The target is acyl carrier protein from Clostridia.

Target sequence: MFERTVAILADHFDGDASEITRESALVDDLGLSSLEVITIVSEFESEFDIEVPDRVIPTLRTVGDIVDYLEKNAE

Starting antibody Fv, numbered sequentially along each chain: VH: QVQLVQSGAEVKKPGSSVKVSCKASGYTFTYRYINWVRQAPGQGLEWMGRVRFKNGKTDYAEKFKKRVTITADKSTSTAYMELSSLRSEDTAVYYCARLIGTEDGLAYWGQGTLVTVSS VL: EIVLTQSPDFQSVTPKEKVTITCSANSALFFVYWYQQKPDQSPKLWVHGTSNLASGVPSRFSGSGSGTDFTLTINSLEAEDAATYYCHHDWDLPWTFGGGTKVEIK

Folding the sequences together gives this model.
Amino acid sequence: MFERTVAILADHFDGDASEITRESALVDDLGLSSLEVITIVSEFESEFDIEVPDRVIPTLRTVGDIVDYLEKNAE
Amino acid sequence: QVQLVQSGAEVKKPGSSVKVSCKASGYTFTYRYINWVRQAPGQGLEWMGRVRFKNGKTDYAEKFKKRVTITADKSTSTAYMELSSLRSEDTAVYYCARLIGTEDGLAYWGQGTLVTVSS
Amino acid sequence: EIVLTQSPDFQSVTPKEKVTITCSANSALFFVYWYQQKPDQSPKLWVHGTSNLASGVPSRFSGSGSGTDFTLTINSLEAEDAATYYCHHDWDLPWTFGGGTKVEIK
């Protein structure tokens, strides 16, 4: 799951995918705006055929938060 | 324990420059951004820009873009903000910060650096 | 550039009364952050994602809102809540803050 998550994030992150860890903060470390995060969540929804409720999106602050959500909710 | 420790207060004349340092300790900031925010006496918070330690990538607020240079030295975990062509309205406390933080880490603000610009 | 307008600029409130602070954006945001700042101190992250209290923030605080209008509420004001509160966004660069709302104990 982590590798697939990083692959999607790497298309939006101006840096190397190898720099991304579970602890990477989406905004403060990867430099993403919250607008960009919402766009990326839409890509996760499509890739994993899931819905991410609006109330959940603000709780996704690190790469690890995304991975944990996907592992729990994607089948 | 992550700390952002800033250089001391400065008094400057109009037209000069100031360079404020911000040393990160207790954590490696190689892949992280550090923000600079200022606050004039009795006024609100004003975002100036940010820098990423790994590659020196910067983003600046348009208001400061022509006068501010934000840099990072990853070998010393130290970020710098230099403001040129100082005016009296640049009198403010200058903060370095991680604005949002992570689940285990709070947002970290430096203690602030007072820069006074007086004739 | 996104402008955050806070209201009121200043409130003097009797202890135990409710405080309401508003933050209006000039374009729609998904969420905001709130910071608390006391005199001569650095700001502290108080609320993230509109409604999520930062660690150690008392449950008498709550955040709400969507679109362009966001609210920070103090249910029953305590003396230690006297401070200036700022809303903030990371929707699109540049980041900006609201002008602040100063809350005092009457």

All structures and binding changes here are computed predictions, not experimental observations.

## Variant 1

Do heavy-chain Y33→W and L99→F raise affinity? No, predicted affinity falls sharply. Y33 in CDR-H1 rests against target D28, D29 and G31, with a backbone hydrogen bond to D28, while L99 in CDR-H3 only grazes D28. The larger rings may crowd this patch, but no reliable pose emerges to show it.

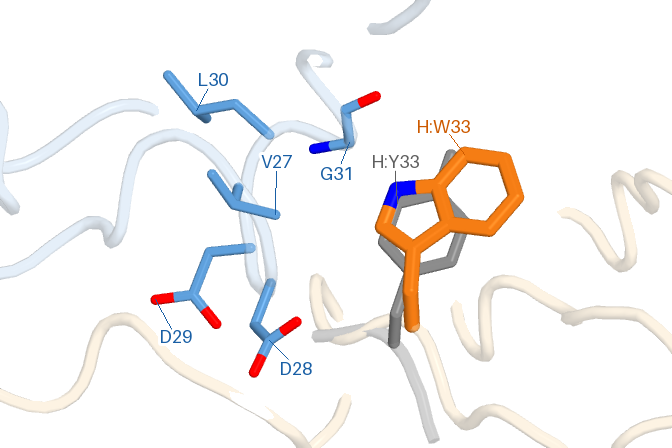
Heavy-chain Y33→W near target D28, D29 and G31, with the old side chain gray, the new one orange and target residues blue. These views use one predicted model apiece and draw its polar contacts as dashes; a bond that most other predictions lack is treated as absent in the text.

## Variant 2

With heavy-chain R50→V and light-chain D90→W, how would the binder fare? Likely far worse than the working design, still the starting one. R50 in CDR-H2 hydrogen-bonds to the backbone of target G31, and D90 in CDR-L3 to target S34. Both edits remove side chains suited to this polar bonding, which may explain why the model cannot place the variant.

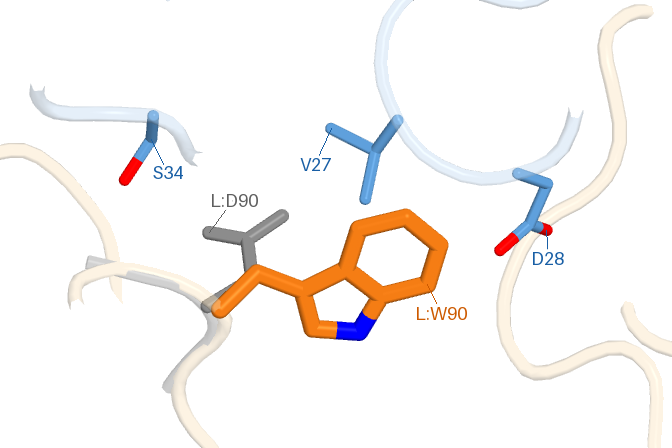
Light-chain D90→W, overlaid on the earlier pose, near target V27, D28 and S34.

## Variant 3

Do heavy-chain R32→E, R52→L and N55→E weaken binding? Yes, predicted binding is much weaker. R32 in CDR-H1 forms a salt bridge with target D29. In CDR-H2, R52 bridges to target E19 and touches F13, while N55 brushes D14. The edits make the binder more negative opposite an acidic surface, but without a dependable pose the cause stays uncertain.

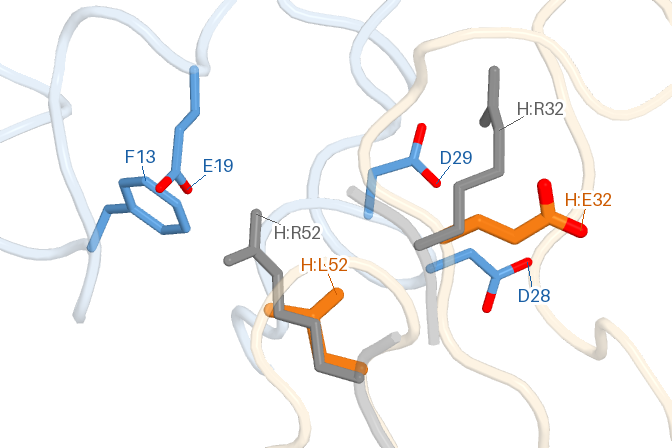
Heavy-chain R32→E and R52→L, overlaid on the earlier pose, near target F13, E19 and D29.

## Variant 4

Is heavy-chain L99→F with light-chain F31→V and G49→R a gain in affinity? No, the prediction is a large loss. F31 in CDR-L1 lies against target S34 and P58. G49 in CDR-L2 skims P58, and L99 skims D28. Losing a ring against proline or adding bulk nearby could each hurt, and no trustworthy pose distinguishes them.

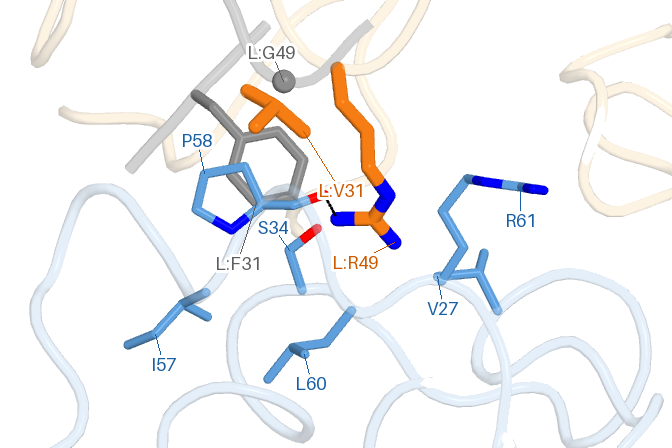
Light-chain G49→R and F31→V near target S34, P58 and R61.

## Variant 5

How would heavy-chain Y31→R and E103→R with light-chain F30→L compare with the working design? Likely far worse. Y31 in CDR-H1 touches target E19, and E103 in CDR-H3 sits near the like-charged D65, so arginines look reasonable. However, F30 in CDR-L1 covers target I38, D54, I57 and P58, a mostly hydrophobic patch that leucine may fill poorly. The variant's position is unresolved.

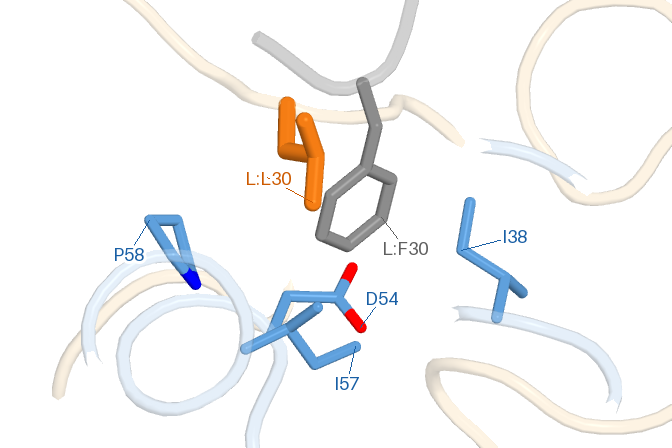
Light-chain F30→L near target I38, D54, I57 and P58.

## Variant 6

Do heavy-chain Y31→I and I100→N make a weaker binder? Yes, a much weaker one in the model, with no settled pose. Y31 gives up the ring that meets target E19. I100 in CDR-H3 leans on target V27 while its backbone bonds to D28 and R61, and polar asparagine is probably a poor partner for that valine.

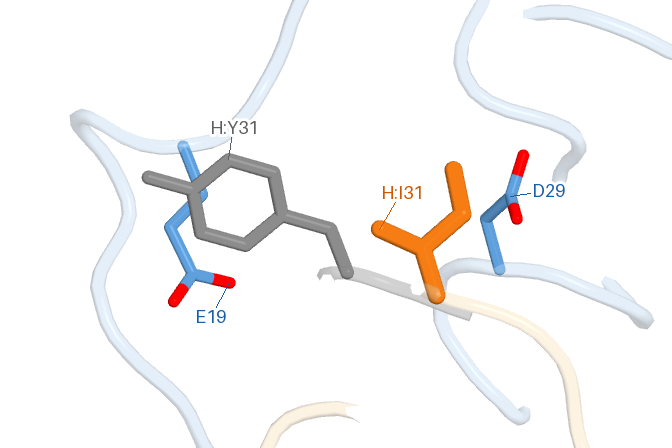
Heavy-chain Y31→I near target E19 and D29.

## Variant 7

Do heavy-chain E103→N and light-chain D90→W improve affinity? No, computed affinity drops steeply, and no clear pose forms. Asparagine should ease repulsion from target D65, but tryptophan again replaces the small aspartate fitted against target V27 and S34. That shared edit makes D90 the likelier source of trouble.

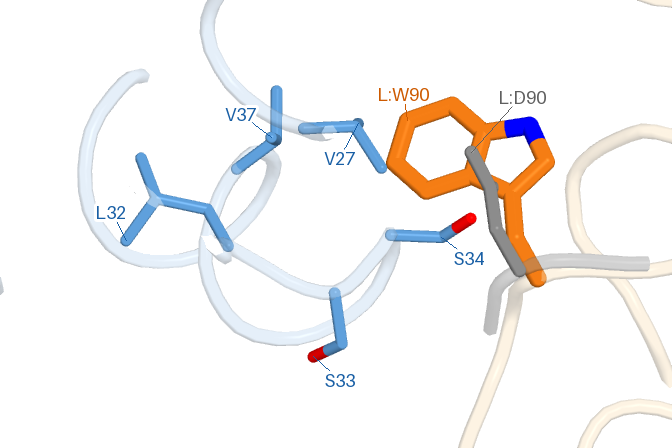
Light-chain D90→W near target V27, S33 and S34.

## Variant 8

Were the binder to carry heavy-chain G101→V and light-chain D90→V, how would it fare? Likely far worse, with no credible pose. The backbone of G101 in CDR-H3 bonds to target D28, and valine may restrict that loop. At position 90, valine is compact but cannot hydrogen-bond to S34 through its side chain, so size may not be the only requirement.

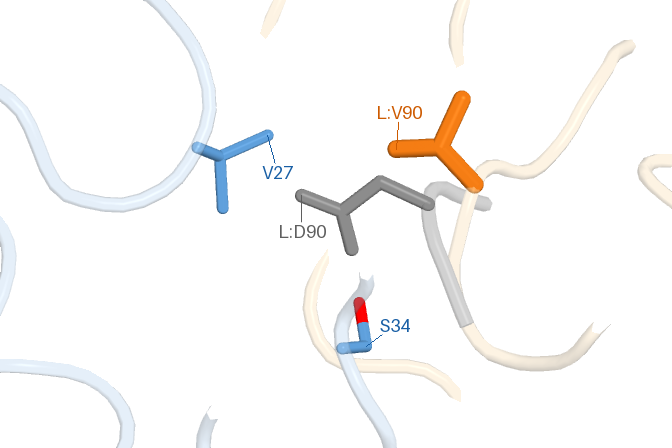
Light-chain D90→V near target V27 and S34.

## Variant 9

Is binding weakened by heavy-chain R32→V and light-chain F31→Y? No, it is predicted to be stronger, and this becomes the working design. V32 still touches target D29 but loses the salt bridge, which thus appears dispensable. Y31 keeps an aromatic ring against target S34 and P58 and adds a hydroxyl. No new contact explains the gain, and neither edit can be credited alone.

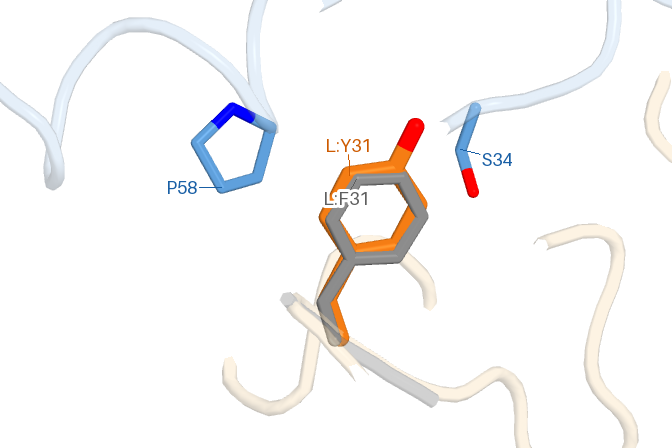
Light-chain F31→Y near target S34 and P58.

## Variant 10

Are heavy-chain V32→E and N55→E affinity-raising edits? Yes, predicted affinity improves, and both are carried forward. E32 faces the like-charged target D29, and E55 has no stable contact, so the edited side chains do not explain it.

The benefit may come from a shift elsewhere: heavy-chain T30 now meets target E19, and heavy-chain Y31 reaches F13 and G15. Meanwhile, heavy-chain R52 loses its bridge to E19, and light-chain D90 its contact with V27.

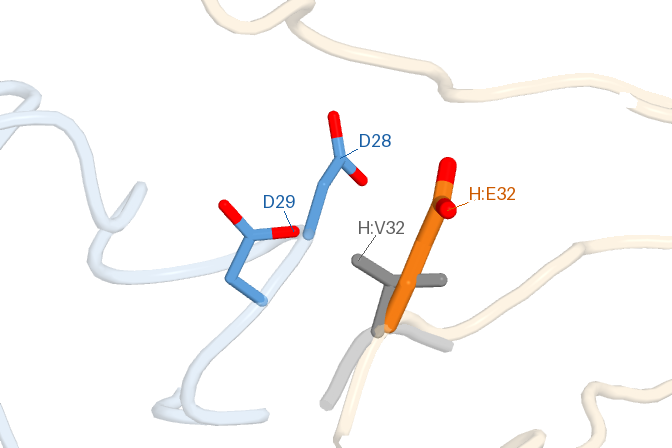
Heavy-chain V32→E near target D28 and D29.

## Variant 11

With heavy-chain Y27→Q and light-chain W95→S, how would the binder compare? Likely far worse than the working design. Y27 in CDR-H1 hardly reaches target E23, whereas W95 in CDR-L3 presses on target S33. Serine may leave a gap there, or either lost ring may have supported its loop. The model finds no convincing pose.

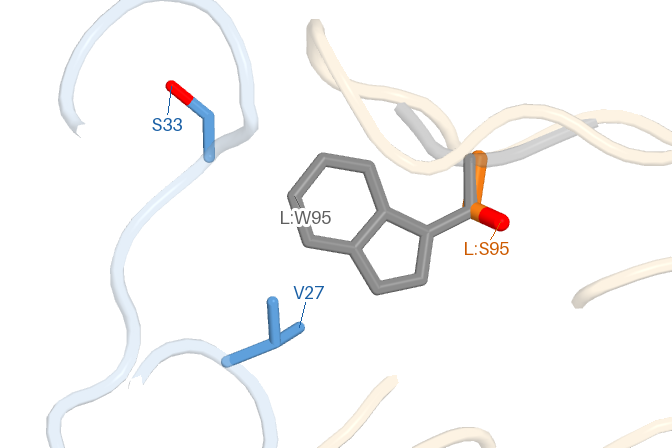
Light-chain W95→S, overlaid on the earlier pose, near target V27 and S33.

## Variant 12

Do heavy-chain T30→E and R98→Y weaken the binder? Yes, greatly, by prediction, leaving its placement uncertain. T30 in CDR-H1 hydrogen-bonds to target E19, which glutamate would probably repel. R98 in CDR-H3 lies against target D28 and forms a salt bridge with D29, which tyrosine cannot replace.

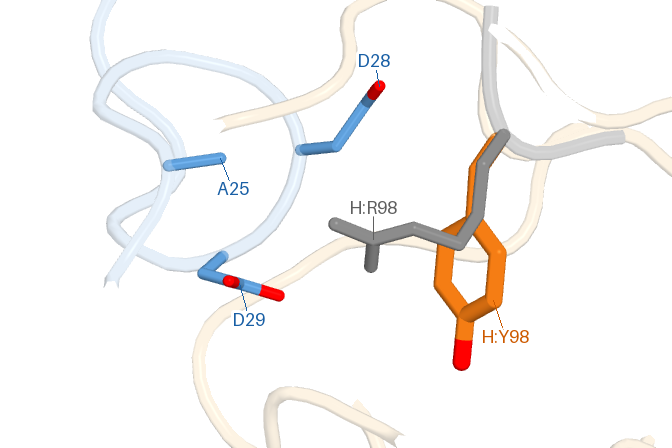
Heavy-chain R98→Y, overlaid on the earlier pose, near target A25, D28 and D29.

## Variant 13

Is heavy-chain E32→L with light-chain Y31→L a gain in affinity? No, modelled affinity falls, though a pose is retained. L32 removes a like-charge pairing but only brushes target D28 and D29. L31 still touches target S34 and P58, perhaps less snugly than a flat ring.

Elsewhere, heavy-chain T30 loses its packing on E19, heavy-chain E103 approaches the like-charged D65, and light-chain F30 gains contact with P58.

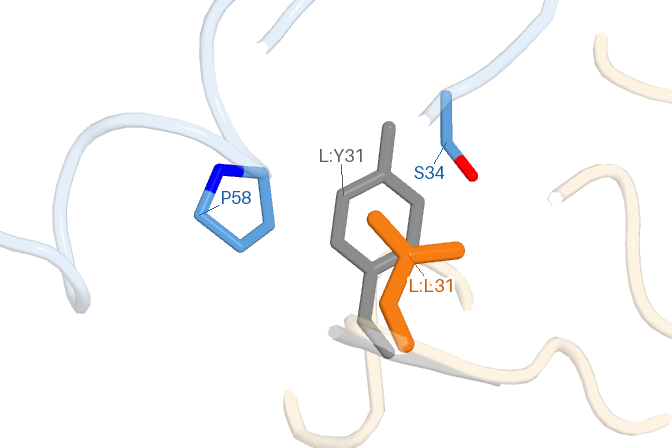
Light-chain Y31→L near target S34 and P58.

## Variant 14

How would heavy-chain F29→Y and R52→L with light-chain L29→V fare? Likely better, making this the working design. Y29 in CDR-H1 gives up phenylalanine's contacts with target D29 and L30. L52 loses arginine's salt bridge and hydrogen bond to target D14 and only grazes D29. Light-chain position 29, in CDR-L1, has no lasting target contact either way.

Repacking may explain the gain: heavy-chain E32 and Y33 settle against target D29 and L30, respectively. Yet heavy-chain T30, Y31 and I100 lose contact with E19, G15 and D28, and E55 nears the acidic D16. All the edits of variant 3 are now present, so their effect seems to depend on the surrounding residues.

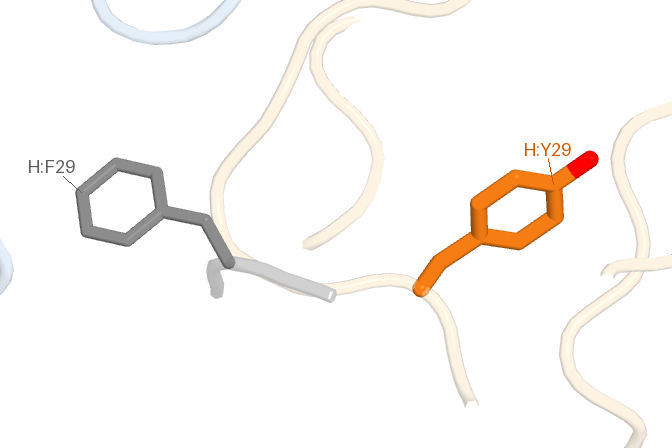
Heavy-chain F29→Y, with the old binder overlaid on the new pose and no target residue close enough to draw.

## Variant 15

Do heavy-chain Y33→H and I100→D give a weaker binder? Yes, it is predicted to be far weaker, with no reliable pose. Histidine offers less surface than Y33 to target L30 and G31. Aspartate replaces I100's hydrophobic contact with target V27 and brings negative charge near D28. Either could be responsible.

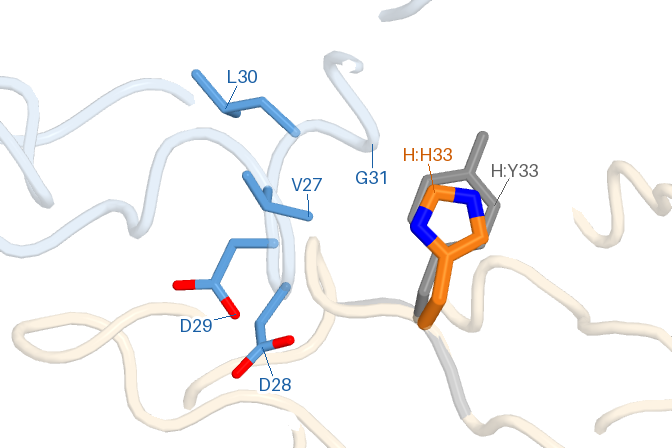
Heavy-chain Y33→H, overlaid on the earlier pose, near target D28, L30 and G31.

## What the target favors

The best design is variant 14, with a confidently modelled interface and far better predicted binding than the start. It carries heavy-chain F29→Y, R32→E, R52→L and N55→E, and light-chain L29→V and F31→Y.

Final sequence: VH: QVQLVQSGAEVKKPGSSVKVSCKASGYTYTYEYINWVRQAPGQGLEWMGRVLFKEGKTDYAEKFKKRVTITADKSTSTAYMELSSLRSEDTAVYYCARLIGTEDGLAYWGQGTLVTVSS VL: EIVLTQSPDFQSVTPKEKVTITCSANSAVFYVYWYQQKPDQSPKLWVHGTSNLASGVPSRFSGSGSGTDFTLTINSLEAEDAATYYCHHDWDLPWTFGGGTKVEIK

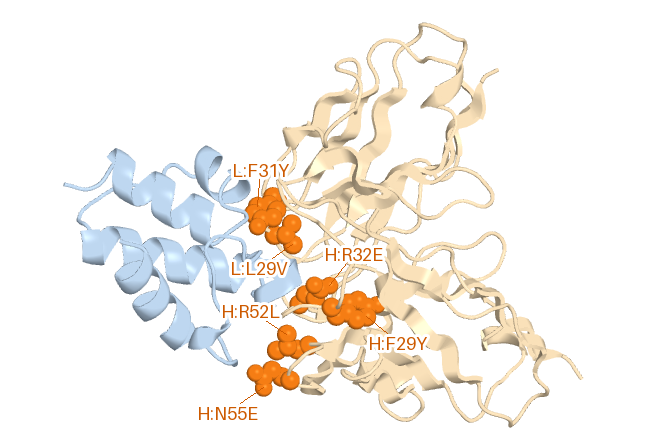
The final complex, with the target pale blue, the binder pale orange and side chains that differ from the start as orange spheres.

Since edits always came in groups, these preferences are inferences. Around the target's V27–G31 stretch, the predictions favor heavy-chain tyrosine at 33, arginine at 50 and 98, hydrophobic isoleucine at 100 and glycine at 101. Near target F13, D16 and E19, they favor heavy-chain Y31, with K54 and K57 forming salt bridges to E19 and D14.

On the light chain, they favor aromatic rings at 30 and 31 against target I38, I57 and P58, a small hydrogen-bonding aspartate at 90 for S34, and tryptophans at 91 (never edited) and 95 along S33–L35.

The predictions argue against shrinking those rings, making heavy-chain 100 polar, or putting a hydrophobic residue at light-chain 90. Charge matching alone is a poor guide: heavy-chain 32, 52 and 55 accept lost salt bridges or added acids in the right combination.